Researcher: The target is a helix-turn-helix domain protein from Streptosporangiales, possibly just one domain of it.

Target sequence: MSTPRIETFRGRQLRKELHRLREEAGFSTDEVAEKLDWSKAKISRIETGKSRVTPSDVRLLVETYAIKDEREREALVTLAREARRKGWWHNYPGVFASTYVGLEAEATSLRTYETQLVPGLMQTERYMRALIRAAHAEMAVDETEQRVSARKERKELLRQEEPTRLWVILDEAVLRRPVGGPEVMREQLAHLIELSELPQVHLQVLRFEAGAHASMGVSFTILDTPSANNTGVVFVEHLSGHLYLDDEPDYGRYTLAFEHLRAKAGDPDDTVALIERLRSDFQQ

Starting minibinder sequence: MMSLEEVEDFLEENSLNDDQAMELYREILDSTTDRQYALIVLFIFQDIFGDEFDDFFDYYRKWKRR

In silico complex, binder last:
């Protein structure tokens, strides 16, 4: 599950203040865009938090809105600087969901190892909701519904005319953690079995008995595209952020790790038998 | 070639409209073959100009296929 763009508290404070100042100055977004030679959408994106406003943008806006108080002008510019997370891209926190979805939609195959979660393409709606609530306890109901709808739409990749091939290795813990409680988890496990029947879906479990392995504590997805050599991207997700790796050494490293995991995982028939047993256990 | 820090700093201190941003973005990608660098440049531009402006991703995709 990819993390949505993270807006800082300072950024949210600034965009709300800029919206207020525009209205007090009596300008529409169209009028501001015309004055600054910006697209009509740029002002809207800034005020709704869909993009970050920069210090240089703020300077233009405070001039346009005729803010005379120098302390107020500097406070707004300071908010823009404080909203910046300098070097944030070293750890890629808040990687854009549209970029991941775009890469996923172009991929001919996905190779996924998961330590804790059922992969997004294999999640039921109720499992998705439980995860979103656990990660974002204060999220509004309508935003939750939008995220669930977007993730459900992604599942069509498994049903399209040339379906994406999905190779999944799950740590046993994924199957035992009752995300959303026993009823939700029973439904989720039944869905995994259903999906494993699709010819494009290959599902294996890395049992606890396998011991140490090549990817201790690290979930990842290798997204392979249809073009020539070295067109895959590795996606690594962790609690403080996630990482996109698009170079040949990293692609090779994760490909090798996945092959080692595949070798230690149980075969597909053993996987289905385990999932059936665990599903029955949740009824108790 | 600009470092990732120089790209980010430039965008912070120079307000660009969407056309100017796209022009600069293409120039930066066209000046490199470093795939990881290009991917991070994409993310920097999407942070500042929004990921609903998919032209950055479209150009990155074409650039990557070269």
């Amino acid at each position: 599950m990819s993390t949505p763009r993270i807006e800082t508290f300072r950024g949210r404070q600034l965009r709300k203040e800029l919206h207020r100042l525009r209205e007090e100055a009596g300008f529409s977004t169209d009028e501001v865009a015309e004055k600054l030679d910006w697209s009509k959408a740029k002002i809207s994106r800034i005020e709704t938090g869909k993009s970050r406003v920069t210090p240089s943008d703020v300077r233009l806006l405070v001039e346009t809105y005729a803010i005379k108080d120098e302390r107020e002008r500097e406070a707004l510019v300071t908010l823009a600087r404080e909203a910046r997370r300098k070097g944030w891209w070293h750890n890629y926190p808040g990687v854009f969901a549209s970029t991941y979805v775009g890469l996923e939609a172009e991929a001919t195959s996905l190779r996924t190892y998961e330590t804790q979660l059922v992969p997004g393409l294999m999640q039921t709606e109720r499992y998705m909701r439980a995860l979103i609530r656990a990660a974002h306890a204060e999220m509004a109901v309508d935003e939750t519904e939008q995220r669930v709808s977007a993730r459900k739409e992604r599942k069509e990749l498994l049903r399209q005319e040339e379906p994406t091939r999905l190779w999944v290795i799950l740590d046993e813990a994924v199957l035992r953690r009752p995300v959303g409680g026993p009823e939700v988890m029973r439904e989720q496990l039944a869905h995994l079995i259903e999906l494993s029947e699709l010819p494009q879906v290959h599902l294996q479990v890395l049992r606890f008995e396998a011991g140490a392995h090549a990817s201790m504590g690290v979930s990842f997805t290798i997204l392979d595209t249809p073009s020539a050599n070295n067109t895959g991207v590795v996606f690594v997700e962790h609690l403080s952020g996630h990482l996109y790796l698009d170079d040949e050494p990293d692609y090779g490293r994760y490909t090798l790790a996945f092959e080692h995991l595949r070798a230690k995982a149980g075969d597909p028939d053993d996987t289905v038998a385990l999932i059936e047993r665990l599903r029955s256990d949740f009824q108790q | 070639m600009m470092s990732l820090e120089e790209v980010e700093d430039f965008l912070e201190e120079n307000s660009l409209n969407d056309d100017q941003a796209m022009e600069l973005y293409r120039e930066i990608l066209d000046s490199t073959t470093d795939r990881q660098y290009a991917l991070i440049v994409l993310f920097i531009f999407q942070d500042i100009f929004g990921d609903e402006f998919d032209d950055f991703f479209d150009y990155y995709r074409k650039w990557k296929r070269r």

Modeller: The complexes are computed models, so every structure and binding outcome here is a prediction rather than a measurement.

Researcher: Suppose I claim that the binder mutant Glu12→His is predicted to bind better than the starting design. Do you agree?

Modeller: I disagree; it's about equal, so the starting design remains the running best. Glu12, in the binder's first helix, forms a salt bridge with target Arg52. Histidine loses that but keeps the packing against target Pro55 and Arg84 and adds Thr54, which may compensate.

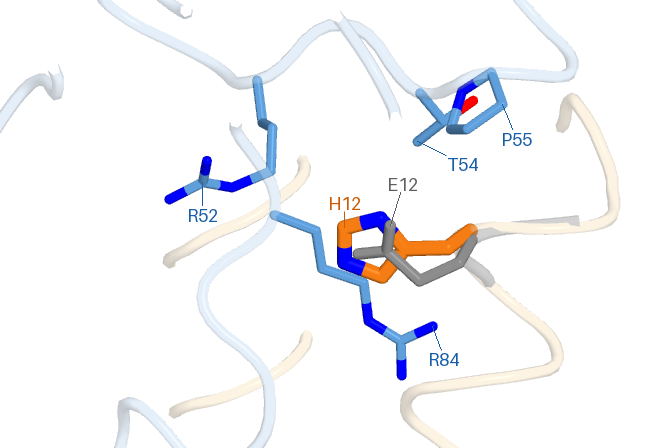
Glu12→His near target Arg52, Thr54, Pro55 and Arg84, with the old side chain gray, the new one orange and target residues blue. Only one of the repeated predictions is pictured each time, with dashes for its possible hydrogen bonds; the description keeps to bonds found in a majority of the models.

Researcher: How would you characterise the impact of Glu12→Asp on the bound state?

Modeller: The modelled bound state is stabilised, and this becomes the running best. Aspartate keeps the bridge to target Arg52 and the backbone hydrogen bonds to Ser56, and adds a bridge to Arg84. The shorter side chain seems to position its charge well for both arginines.

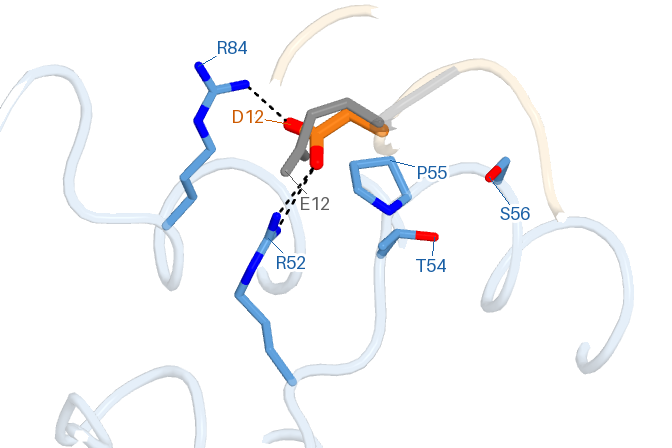
Glu12→Asp beside target Arg52, Pro55, Ser56 and Arg84.

Researcher: Is Glu13→Asp predicted to bind better, worse or the same as the running best?

Modeller: About the same, so it isn't kept. Binder Glu13 bridges to target Arg59, whereas aspartate only grazes Ser56. That bridge appears dispensable, though a new one between binder Glu5 and target Lys86 may offset its loss.

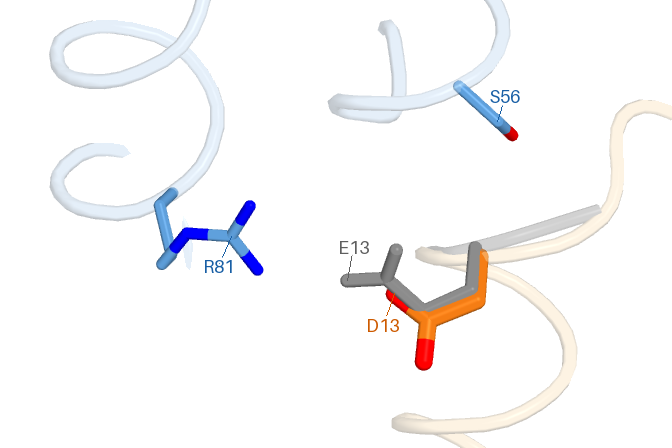
Glu13→Asp with target Ser56 and Arg81.

Researcher: My claim is that Asp47→Trp improves predicted binding. Agree or disagree?

Modeller: Agree, by a wide margin, and it is carried forward. Asp47, in the binder's third helix, bridges to target Arg5 and Arg52. Tryptophan gives up those bridges, keeps the backbone hydrogen bond with Arg52, and lies against target Ile6, Lys50, Ser51, Arg52, Trp88 and Phe96. Lysine and arginine have long hydrocarbon stems, so even a charged patch can welcome a ring. Burying that surface probably outweighs the lost charge pairs.

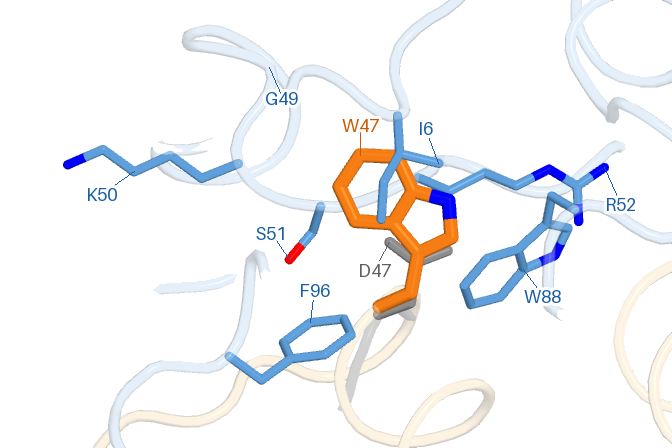
Asp47→Trp among target Ile6, Lys50, Ser51, Arg52, Trp88 and Phe96.

Researcher: What does Glu13→Asp + Asn14→Asp + Ile40→Leu + Leu42→Pro do to the bound state?

Modeller: It is predicted to be greatly destabilised, with no reliable binding position. Binder residues 13, 14 and 42 had only glancing contacts, while Ile40 rested on target Trp89. Proline is a plausible culprit because it would disrupt the third helix, but the mutations aren't tested separately here.

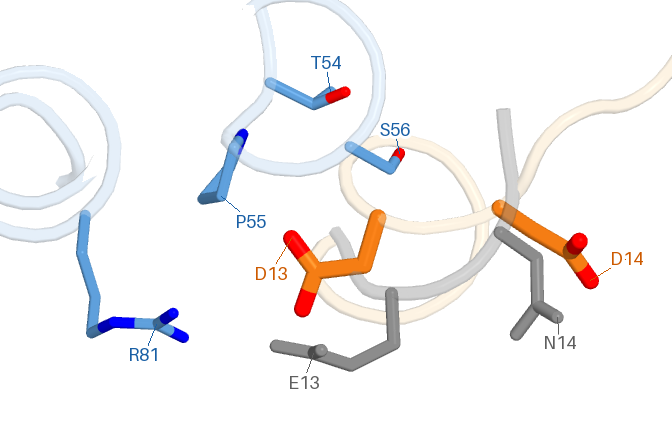
Glu13→Asp and Asn14→Asp laid onto the earlier pose, near target Thr54, Pro55, Ser56 and Arg81.

Researcher: Does Arg35→Glu come out better, worse or the same?

Modeller: Worse, in the prediction. Binder Arg35 only brushes target Ala228, Asn229 and Asp246, and glutamate makes no lasting contact. The binder shifts, and its Leu39 and Phe43 lose packing. Repulsion from target Asp246 could contribute, though such faint contacts make that uncertain.

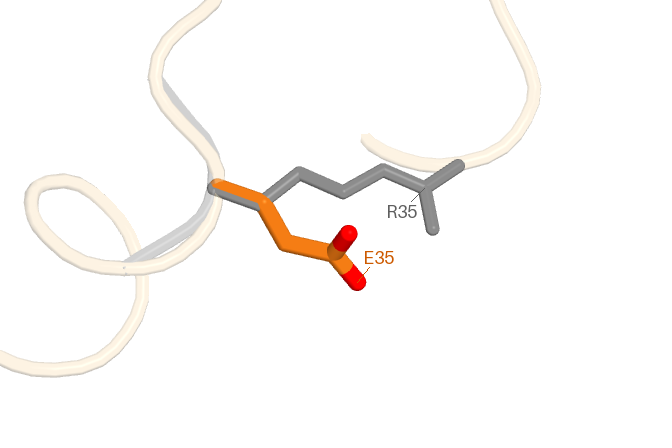
Arg35→Glu, with no target residue close enough to draw.

Researcher: Would you agree that Asp12→Arg is a better predicted binder than the running best?

Modeller: No, it is far worse, and no dependable complex emerges. Binder Asp12 pairs with target Arg52 and Arg84, and arginine would bring a bulky positive group between them. Since histidine was tolerated earlier, repulsion or crowding seems a likelier cause than the loss of negative charge alone.

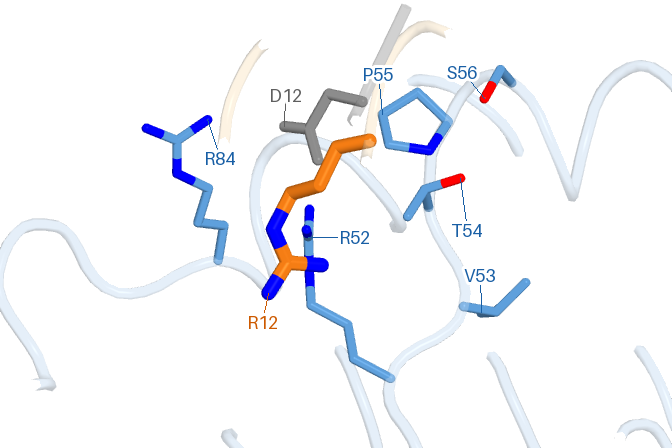
Asp12→Arg laid onto the earlier pose, near target Arg52, Pro55, Ser56 and Arg84.

Researcher: How does Ser31→Gly affect the bound state?

Modeller: The model has it severely destabilised, without a credible pose. Ser31, in the binder's second helix, has no persistent contact with the target, so the interface doesn't explain this. Glycine's flexibility might weaken the helix.

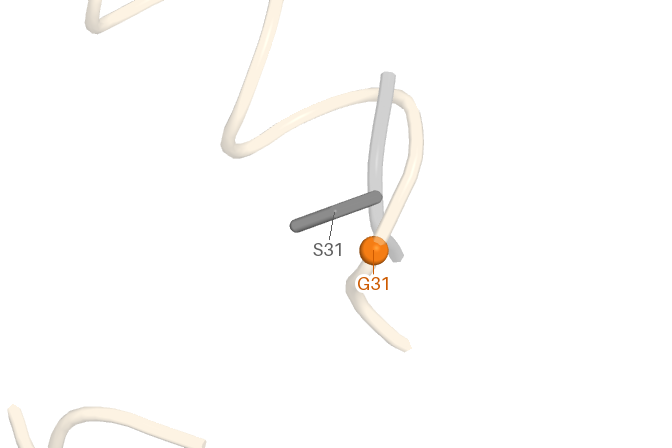
Ser31→Gly laid onto the earlier pose, with no target residue close enough to draw.

Researcher: Is Leu4→Ala + Glu13→Val + Asp18→Trp + Phe43→Trp better, worse or the same for binding?

Modeller: It is predicted to be better, and all four mutations enter the running best. Binder Ala4 still touches target Trp89, and residues 13 and 18 stay peripheral. Binder Phe43 lay against target Phe96, Thr99 and Tyr244, whereas Trp43 meets Trp88, Trp89, Val95 and Thr99. Binder Glu5 and Glu8 also regain bridges to target Arg84 and Arg52, respectively. The larger ring may suit the target's tryptophans, but the credit belongs to the set.

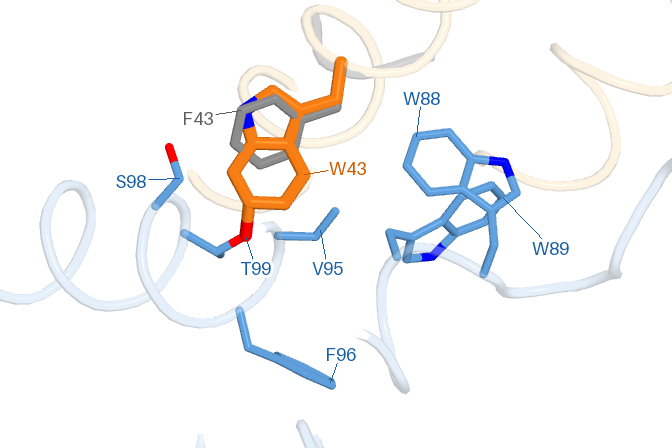
Phe43→Trp beside target Trp88, Trp89, Val95, Phe96 and Thr99.

Researcher: I claim that Trp47→Phe binds better in the model. Do you agree?

Modeller: I disagree; it binds worse, and tryptophan stays. Phenylalanine keeps the backbone hydrogen bonds and most of the packing, but no longer reaches target Pro4. The smaller ring presumably fills the site less completely.

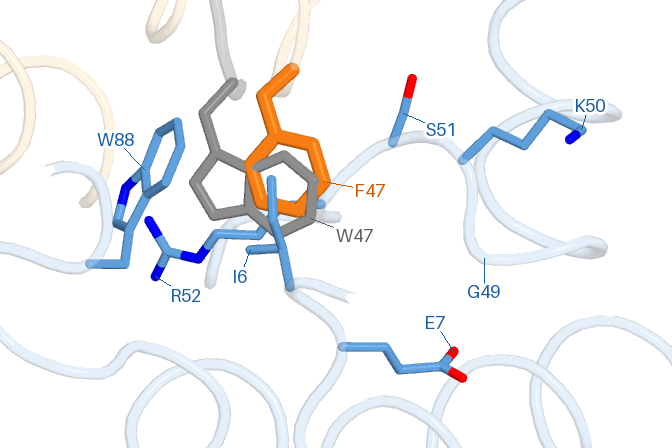
Trp47→Phe among target Ile6, Lys50, Ser51, Arg52 and Trp88.

Researcher: How would you describe the bound state with Glu8→Val + Asn17→Leu + Arg35→Phe + Leu39→Arg?

Modeller: Much less stable, by prediction, with no convincing arrangement of the chains. Valine cannot make binder Glu8's bridges to target Arg52 and Arg84, and leucine cannot replace Asn17's side-chain hydrogen bonding near target Asp37. Binder residues 35 and 39 had little or no contact. The polar losses are suspects, though any of the mutations could contribute.

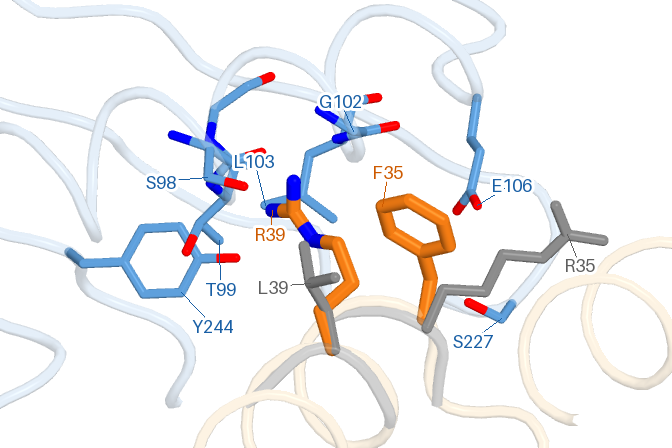
Leu39→Arg and Arg35→Phe laid onto the earlier pose, near target Thr99, Leu103, Glu106 and Tyr244.

Researcher: Is Glu8→Ala alone better, worse or the same as the running best?

Modeller: Far worse, as the model finds no trustworthy pose. Alanine removes the carboxylate that pairs with target Arg52 and Arg84 and accepts a hydrogen bond from Trp88. Alanine suits helices, so those lost interactions are the likely cause. The same loss could account for the previous mutant.

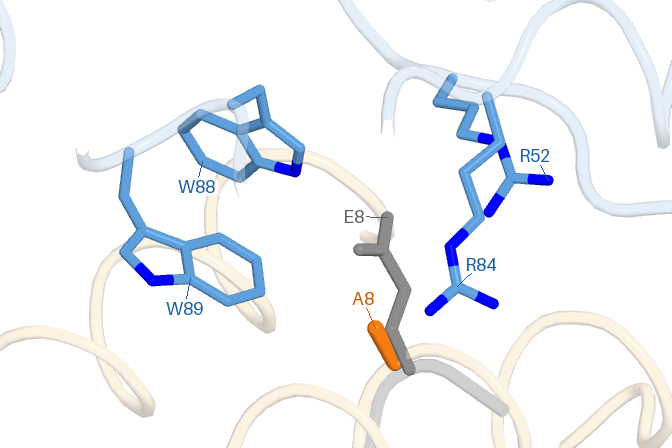
Glu8→Ala laid onto the earlier pose, near target Arg52, Arg84, Trp88 and Trp89.

Researcher: Agree or disagree: Ala4→Gly + Asn17→Lys + Trp47→Ala + Glu52→Arg improves predicted binding.

Modeller: Disagree; it is much worse and has no well-defined placement. Alanine at binder position 47 would vacate the site between target Ile6, Arg52 and Trp88, which fits the cost of phenylalanine there. However, the binder also loses Ala4's side chain against target Trp89, changes its contact with Asp37 and brings a positive charge near Arg45, so the blame can't be divided.

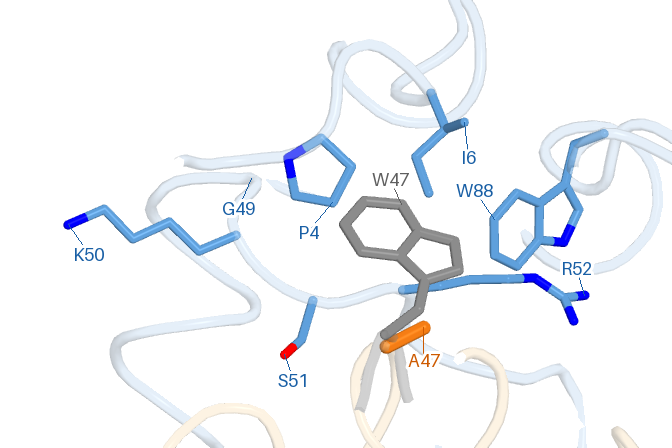
Trp47→Ala laid onto the earlier pose, among target Pro4, Ile6, Lys50, Arg52 and Trp88.

Researcher: What is the impact of Glu8→Tyr + Leu11→His + Trp47→Ile + Ile48→Glu on the bound state?

Modeller: It is heavily destabilised in the prediction, leaving the pose uncertain. The binder loses both Glu8's charge and Trp47's ring, each apparently valuable from the single mutants. Glutamate also replaces the hydrophobic Ile48 against target Thr54. Binder Leu11 bonded to target Ser56 through its backbone, so histidine's effect is harder to judge.

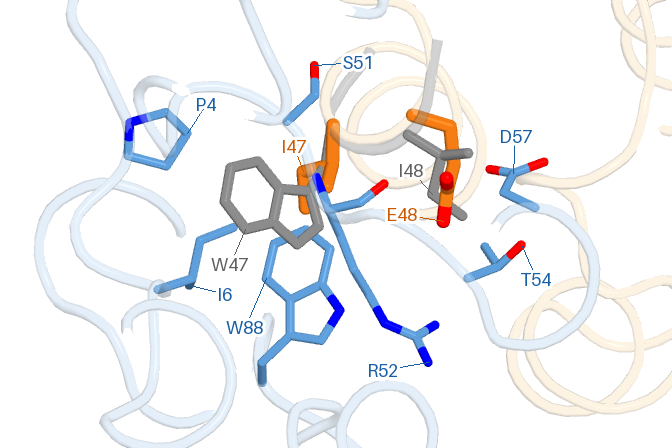
Trp47→Ile and Ile48→Glu laid onto the earlier pose, near target Ile6, Arg52, Thr54, Asp57 and Trp88.

Researcher: Is Val13→Asp + Arg35→Glu + Gln36→Glu + Trp43→Phe better, worse or the same?

Modeller: Predicted binding is far worse. The binder moves, its Phe43 holds none of the tryptophan's packing, and its Glu5 loses target Arg84 and Lys86. Binder Asp13 merely skims target Arg84, while Glu35 and Glu36 find no stable partner. Arg35→Glu was harmful alone and Phe43 packed well in earlier designs, so the smaller ring need not be the cause.

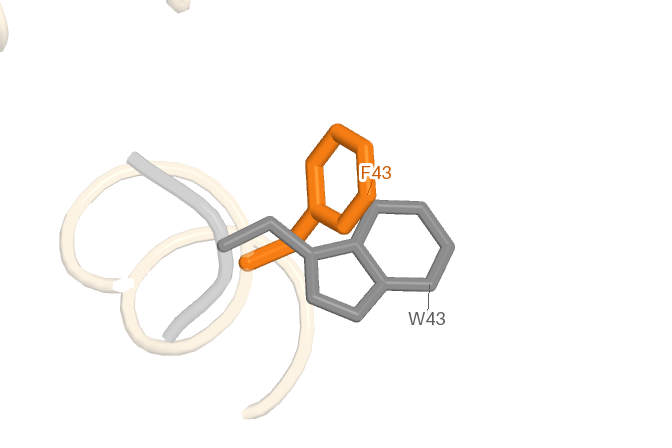
Trp43→Phe, with no target residue close enough to draw.

Researcher: I claim Asp34→Gln is a better predicted binder than the running best. Do you agree?

Modeller: No, it is far worse, with no reliable docking. Asp34 sits in the loop before the binder's third helix and has no regular target partner, so contacts don't explain the result. Aspartate often caps the start of a helix, and glutamine may do that less well.

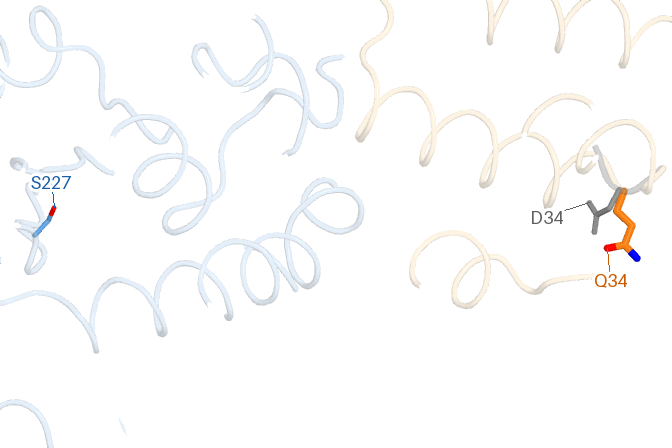
Asp34→Gln near target Ser227.

Researcher: Which design is best overall, and what does this target want?

Modeller: The best carries Leu4→Ala + Glu12→Asp + Glu13→Val + Asp18→Trp + Phe43→Trp + Asp47→Trp. It is predicted to bind far better than the start, with a confidently modelled interface.

Its sequence is: MMSAEEVEDFLDVNSLNWDQAMELYREILDSTTDRQYALIVLWIFQWIFGDEFDDFFDYYRKWKRR

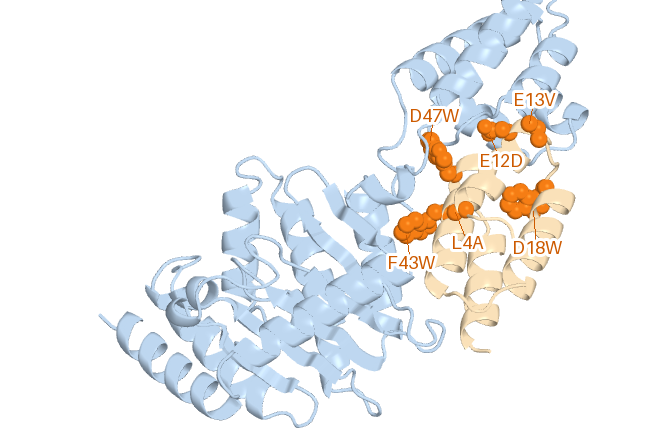
The whole final complex, with the target pale blue, the binder pale orange and side chains that differ from the start as orange spheres.

The predictions favor an acidic first helix facing target Arg52 and Arg84, especially glutamate at binder position 8 and the shorter aspartate at 12, supported by Glu5 and Asp9. In the following loop, binder Ser15 and Asn17 hydrogen-bond to target Asp57 and Asp37.

On the third helix they favor a large aromatic at 47, with tryptophan ahead of phenylalanine and far ahead of aspartate. Binder Ile40, Trp43 and Ile44 supply hydrophobic cover around target Trp88 and Trp89, and Ile48 rests on Thr54, although their individual contributions are untested.

They disfavor removing the acid at 8, putting arginine at 12, shrinking the ring at 47 and placing glutamate at 35. Proline within the third helix is suspect. Even binder Ser31 and Asp34, without steady target contacts, are best left in place, possibly because they support the fold that presents both binding helices.